# Mutating a minibinder against a DUF1876 protein

The target was a DUF1876 domain-containing protein from Actinomycetes.

Target sequence: MHQDKDWQLTVHISEQDRYTEAEAKLSTPNGTLTGRGVARRNPRDADVPSIGDELAVSRALSELSHGLLDAAAREISQIEHRKVRLTH

Starting binder: SDDFDLDFDFDEDIEKLSDSEVKEAMKKAQRIAESLGVKITVSLMTRAALKVVIAIVKYLKAKKENS

Structure prediction before any mutation:
């Protein structure tokens, strides 16, 4: 059976010269969806790298979540078209 | 009629949750996903990760209803 059984959400962070990149991966039996985010480091706050990491991660996850919400909205739209035919 | 927290506003209301409320919402969303046949494993408990998990639940519910 190829049902959706295990979905895993992970985040990978890569710190570059002056910015942080984050990639959020949603691994499913049918494939992988991703979201990417970037955050620049503030030169005056060079000793606080976790702020850039958190912002990059948040942006990556937000992109992924918006893609999933768009997919859900398309499914809901298809249901609504079918319900209009069937409710009355 | 969706009776679980689908009316939960995403960007605005999730940002206002406390850390403990995020953990509670995450556990609830994961349990709903399991009732739909999907075990969701997450590596972190942030507001942004919660948004992803809730979006997954909404997608799974819509998919099952449409099939």
């Amino acid at each position: 059976m190829h049902q959706d059984k295990d979905w895993q959400l992970t985040v990978h962070i890569s710190e570059q010269d002056r910015y942080t990149e984050a990639e959020a991966k949603l691994s499913t039996p049918n494939g992988t969806l991703t979201g990417r985010g970037v955050a620049r480091r503030n030169p005056r706050d060079a000793d606080v790298p976790s702020i850039g990491d958190e912002l990059a991660v948040s942006r990556a996850l937000s992109e992924l979540s918006h893609g999933l919400l768009d997919a859900a909205a398309r499914e809901i739209s298809q249901i609504e078209h079918r319900k209009v035919r069937l409710t009355h | 009629s969706d009776d679980f927290d689908l009316d939960f506003d995403f960007d605005e209301d999730i940002e206002k949750l406390s850390d403990s409320e995020v953990k509670e919402a995450m556990k609830k969303a994961q349990r709903i996903a399991e009732s739909l046949g999907v075990k969701i494993t997450v590596s972190l408990m942030t507001r942004a990760a919660l948004k992803v998990v809730i979006a997954i639940v909404k997608y799974l519910k819509a998919k099952k209803e449409n099939s």

All structures and binding effects were predicted by computer, and none was measured.

Candidate 1. S43P with E65A appeared to impair predicted binding severely. In the starting binder, loop residue Ser43 made a backbone hydrogen bond with target Leu9, while Glu65 in helix 3 lay against target Ile79 and formed a salt bridge with Lys83. Proline cannot donate a backbone hydrogen bond and alanine has no charge, but without a reliable pose, neither could be blamed.

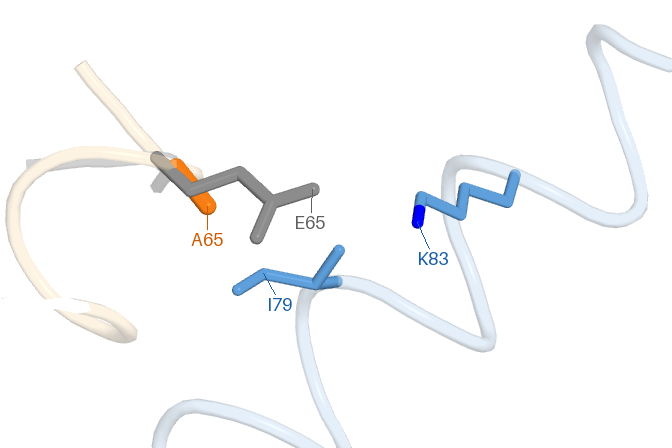
E65A overlaid on the earlier pose near target Ile79 and Lys83, with the old side chain gray, the new one orange and target residues blue. The close-ups each come from a single predicted structure, whose polar contacts are dashed; a bond that most other predictions lack is treated as absent in the text.

Candidate 2. V52M, I56V and A62E were computed against the parent sequence, the best design so far, and proved strongly negative for binding. In helix 3, binder Val52 had nestled among target Leu9, Leu61, Leu64 and Ser65, and Ile56 against Trp7, Leu26 and Leu68. No dependable complex emerged. Resizing these side chains may have spoiled the fit, or the binder's new Glu62 may have repelled target Glu75.

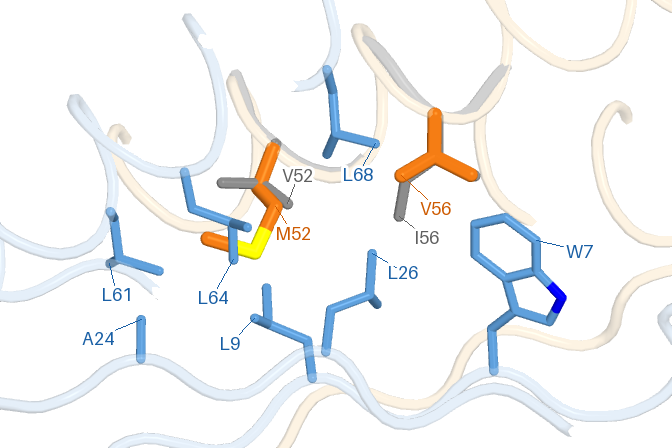
V52M and I56V overlaid on the earlier pose, near target Trp7, Leu9, Leu61 and Leu68.

Candidate 3. With K39R and L60P applied, binding was expected to weaken sharply, and the model could not place the binder confidently. Binder Lys39 had paired with the target's strand at Lys5 and Trp7 through backbone atoms, which arginine shares. Proline was the likelier problem, since it disrupts helices and replaced a helix 3 leucine that touched target Trp7.

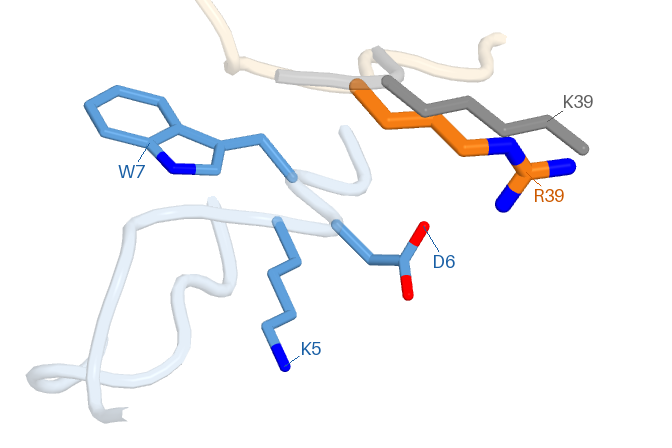
K39R overlaid on the earlier pose, beside target Lys5, Asp6 and Trp7.

Candidate 4. V38L, A48V and I56V on the binder sent predicted binding far below the parent sequence, with no trustworthy pose. Binder Val38 and Ile56 had both contacted target Trp7, and Ala48 sat against Ser58 and Leu61. All three mutations were conservative, so side-chain shape may have mattered as well as hydrophobicity.

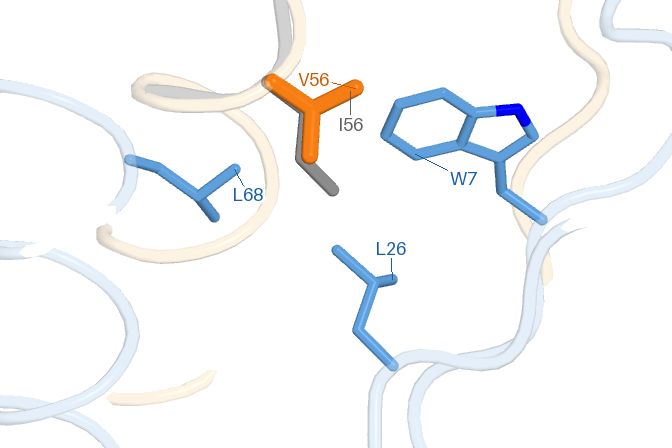
I56V overlaid on the earlier pose, among target Trp7, Leu26 and Leu68.

Candidate 5. Here M26F and E65A were examined. Predicted binding was greatly enhanced, and this became the parent sequence. Binder position 26, in helix 2, had no lasting target contact as either residue. Ala65 gave up the salt bridge to target Lys83 and only grazed Ile79, so that bridge was evidently dispensable. Phenylalanine might have firmed up the binder's fold, and alanine favors helices, but the contacts did not explain the gain.

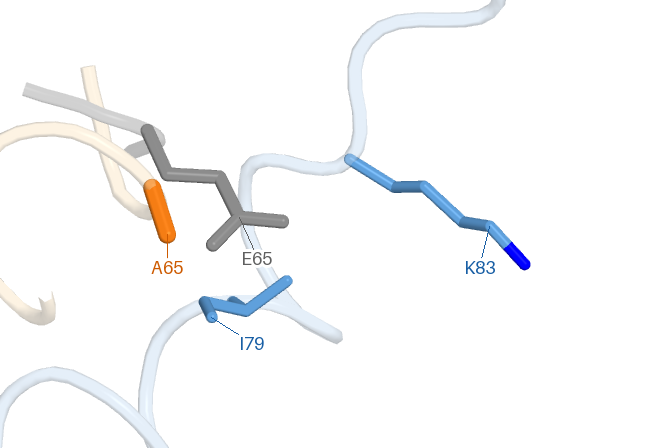
E65A beside target Ile79 and Lys83.

Candidate 6. F10L, V38Q and Y59I appeared to damage predicted binding badly. In helix 1, binder Leu10 lost phenylalanine's contact with target Leu69. Ile59 touched target Leu68 and Ala72 but, unlike tyrosine, missed Trp7 and Ala71. The binder's Asp11 also lost its hydrogen bond to target His66. A new hydrogen bond from binder Gln38 to target Trp7 apparently could not offset the reduced packing.

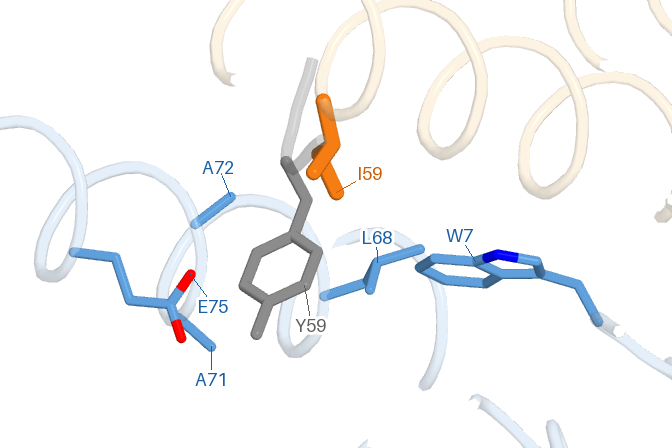
Y59I near target Trp7, Leu68, Ala71 and Ala72.

Candidate 7. For K58L and N66V, the computed outcome was strongly negative for binding, and the pose was uncertain. Binder Lys58 had rested on target Leu69, while Asn66, near the end of helix 3, hydrogen-bonded to target Glu75, Gln78 and Arg82. Valine has no polar group to keep those side-chain bonds, a plausible cause of the decline.

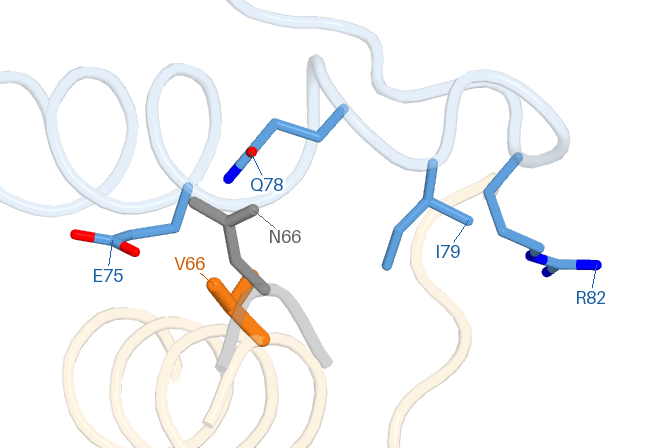
N66V near target Glu75, Gln78, Ile79 and Arg82.

Candidate 8. When K58T, A62K and N66E were applied, the modelled interaction weakened drastically and no convincing pose remained. Binder Ala62 had fitted against target Ala72, Glu75 and Ile76, perhaps too tightly for lysine. Threonine shortened the side chain facing target Leu69, and glutamate brought negative charge toward target Glu75.

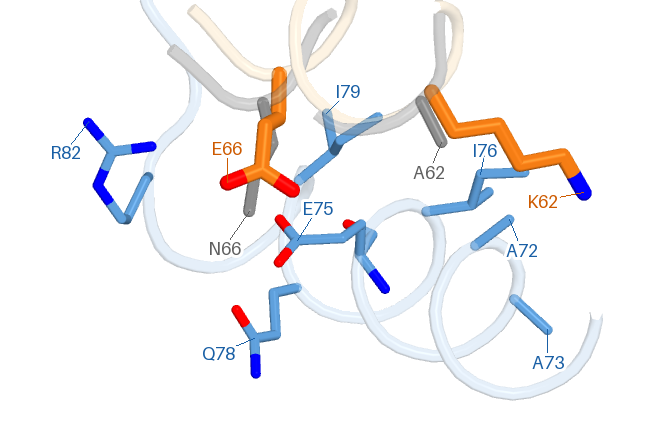
N66E and A62K overlaid on the earlier pose, near target Ala72, Glu75, Ile76 and Arg82.

Candidate 9. D11Q, L60M and A65Q on the binder left predicted binding far down. Binder Asp11 had hydrogen-bonded to target His66, Leu60 had leaned on Trp7, and Ala65 had brushed Ile79. Losing aspartate's charge or leucine's branched shape could have mattered, but there was no reliable complex to check.

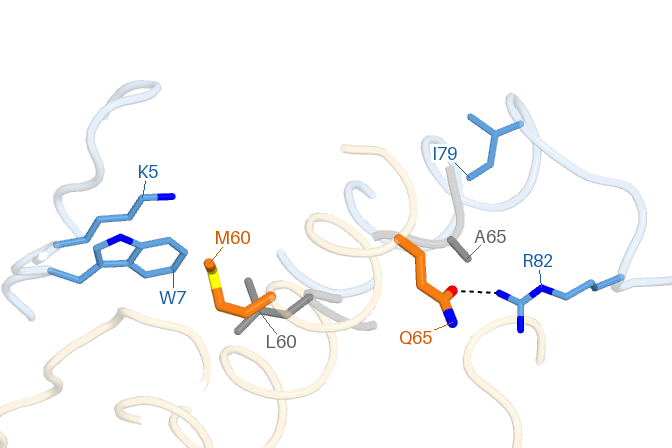
L60M and A65Q near target Trp7, Ile79 and Arg82.

Candidate 10. This candidate combined K63L and A65L. Predicted binding was greatly diminished. Binder Leu63 pressed on target Glu75 more than lysine had, though it could not complement the charge, and Leu65 only skimmed Ile79 and Arg82. Across the interface, binder Lys39 and Thr41 lost three backbone hydrogen bonds to target Trp7 and Leu9. Extra helix contact seemed a poor trade for strand pairing.

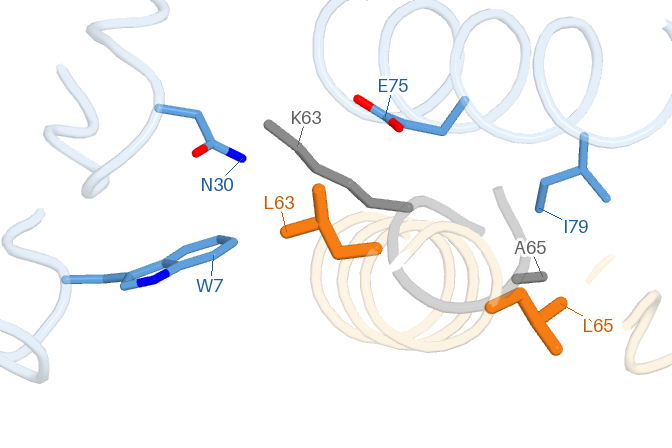
K63L and A65L near target Glu75 and Ile79.

Candidate 11. A65Q with N66E appeared to cut predicted binding steeply, leaving no credible pose. Binder Ala65 had offered little contact, but Asn66 bridged target Glu75, Gln78 and Arg82. Asparagine's amide both donates and accepts hydrogen bonds, whereas glutamate's carboxylate only accepts them, which may have suited this mixed patch poorly.

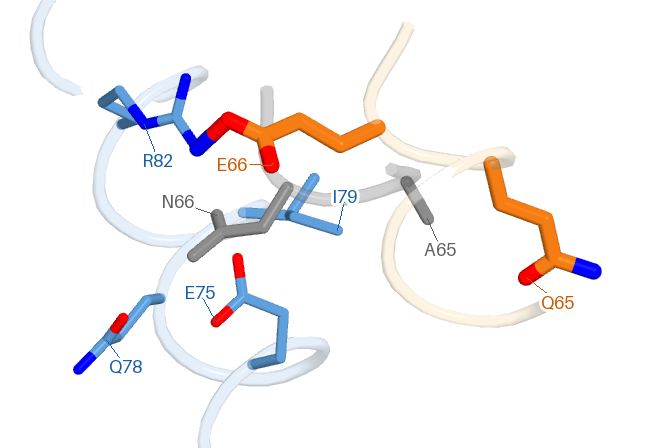
N66E and A65Q near target Glu75, Gln78, Ile79 and Arg82.

Candidate 12. K51Q and N66Q, computed against the parent sequence, were strongly negative for binding. Binder position 51 went from grazing target Ser62 and Ser65 to grazing only Ser65. Gln66 kept the contact with target Ile79 but lost all of asparagine's hydrogen bonds, suggesting that one extra carbon misplaced the amide. Binder Phe10 and Asp11 also lost their contacts with target Leu69 and His66.

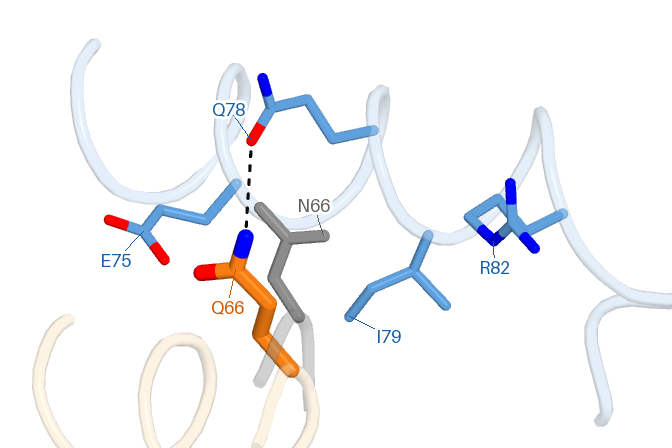
N66Q near target Glu75, Gln78, Ile79 and Arg82.

Candidate 13. With I32T, S43P and M45N applied, binding was expected to strengthen, and all three joined the parent sequence. Binder positions 32 and 45 had no steady contact before or after. Pro43 packed against target Leu9, which serine had only brushed in the parent. Binder Gly37 gained a backbone hydrogen bond to target Lys5, and Leu44 reached Leu61. Proline may have stiffened the loop usefully, though its share was not isolated. Candidate 1 had also carried Pro43 and Ala65, so their effects apparently depended on the surrounding sequence.

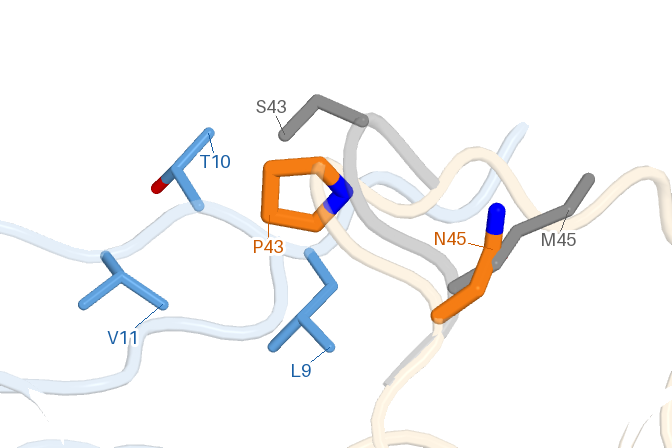
S43P and M45N beside target Leu9, Thr10 and Val11.

Candidate 14. A62I and N66Y on the binder took predicted binding far below the new parent sequence. Ile62 contacted target Ile76 instead of Ala72 and Glu75. Tyr66 still lay on target Ile79, but the hydrogen bonds to Glu75, Gln78 and Arg82 disappeared. Bulkier side chains seemed unable to replace that polar network.

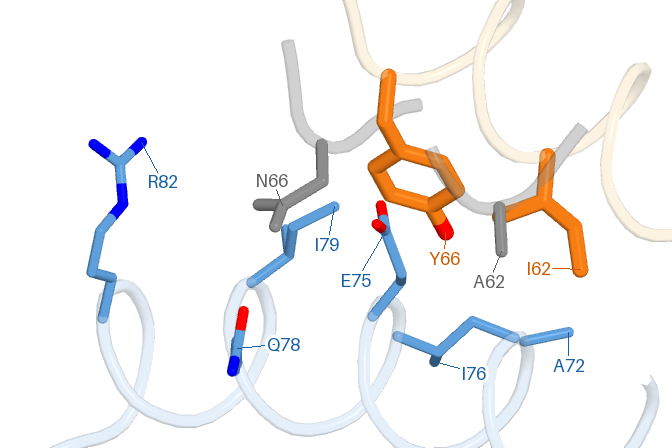
N66Y and A62I near target Glu75, Ile76, Ile79 and Arg82.

Candidate 15. Next came K39R, V42L and Y59R. Predicted binding was heavily diminished, and no pose could be trusted. Binder Lys39 had paired with the target's strand, Val42 had touched target Leu9, and Tyr59 had covered Trp7, Ala71 and Ala72. Placing arginine's charge on that largely nonpolar patch was one possible cause.

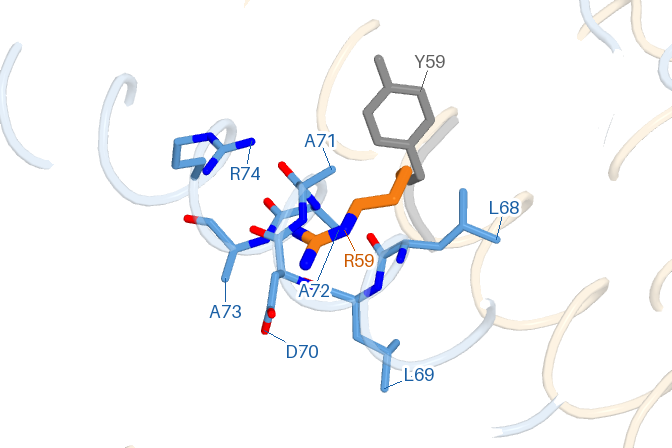
Y59R overlaid on the earlier pose, near target Leu68, Ala71 and Ala72.

Candidate 16. L44F, Y59W and A62Y appeared to impair predicted binding severely. Binder Leu44 had met target Leu61, Tyr59 had lain against Trp7, Ala71 and Ala72, and Ala62 against Ala72 and Glu75. Every replacement was larger, so crowding was plausible, although the pose was too uncertain to show it.

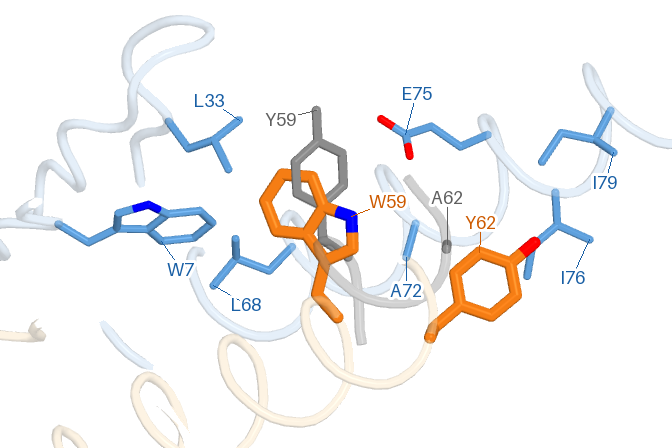
Y59W and A62Y near target Trp7, Leu68, Ala72 and Ile76.

Candidate 17. F10Y, G37P and A49I gave a strongly negative computed outcome for binding, without a dependable pose. Binder Phe10 had packed against target Ser65 and Leu69, and Ala49 had grazed Leu61, so both sites received added bulk. Proline also restricted the loop where binder Gly37 had hydrogen-bonded to target Lys5. Any of these could have contributed.

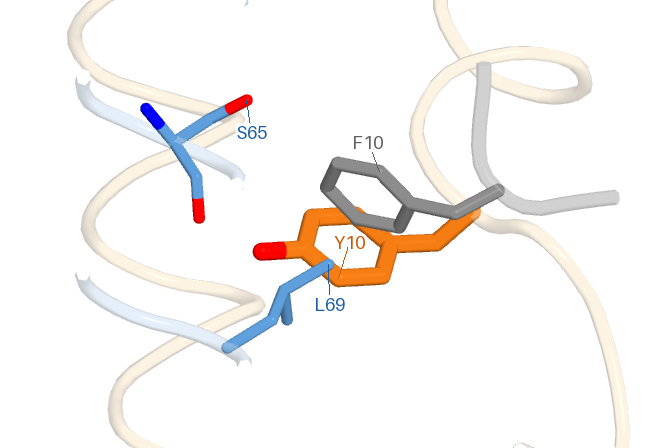
F10Y overlaid on the earlier pose, beside target Ser65 and Leu69.

Candidate 18. When F10W and V38E were applied, binding was predicted to weaken sharply. Binder Trp10 kept target Leu69 but lost Ser65. Glu38 added contact with target Lys5 and a hydrogen bond to Trp7, yet binder Gly37, Leu44 and Val52 lost their links to target Lys5, Leu61 and Leu9, respectively. As in candidate 6, a new hydrogen bond from position 38 accompanied losses elsewhere.

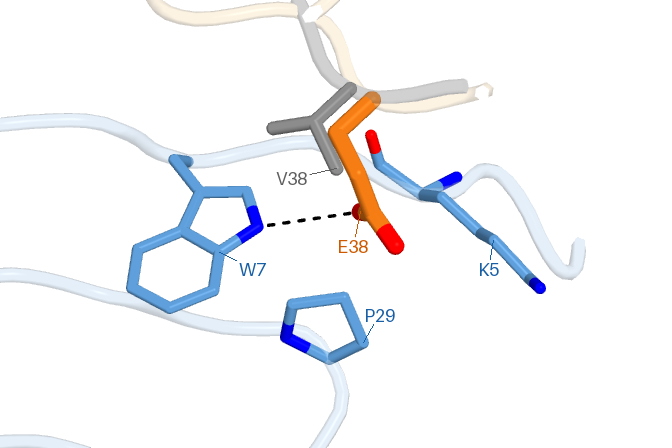
V38E near target Lys5, Trp7 and Pro29.

Candidate 13 was the best overall, carrying M26F, I32T, S43P, M45N and E65A. It had a confidently modelled interface and far better predicted binding than the starting binder.

Final binder: SDDFDLDFDFDEDIEKLSDSEVKEAFKKAQRTAESLGVKITVPLNTRAALKVVIAIVKYLKAKKANS

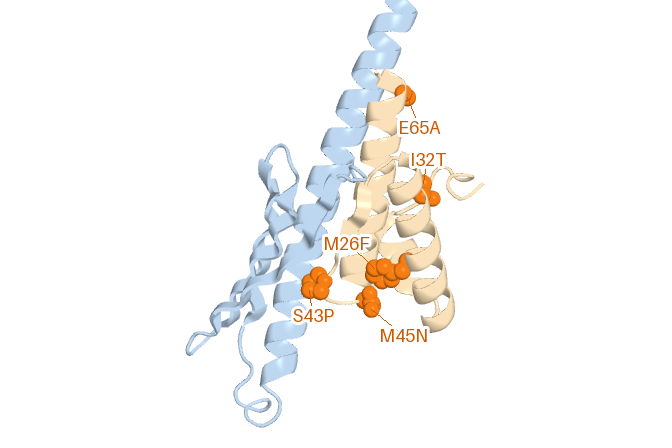
The final complex, with the target pale blue, the binder pale orange and side chains that differ from the start as orange spheres.

The predictions favored a binder that paired with the target's strand while packing helix 3 against its helical surface. Binder Gly37, Lys39 and Thr41 supplied backbone hydrogen bonds to target Lys5, Trp7 and Leu9, with Val42 and Pro43 covering Leu9. Hydrophobic binder residues Val38, Ile56, Tyr59 and Leu60 surrounded target Trp7, while Leu44, Val52 and Phe10 met the leucines of the target's helix. The favored binder kept small alanines at positions 48, 55 and 62, with Asp11, Lys51 and especially Asn66 providing polar contacts.

The predictions disfavored candidates that replaced binder Asn66, Tyr59 or Phe10, enlarged Ala62, made Val38 polar or put proline in helix 3. Because mutations always came in groups, these were patterns rather than isolated effects. Both predicted gains left the central helix 3 residues intact and included mutations with no steady target contact.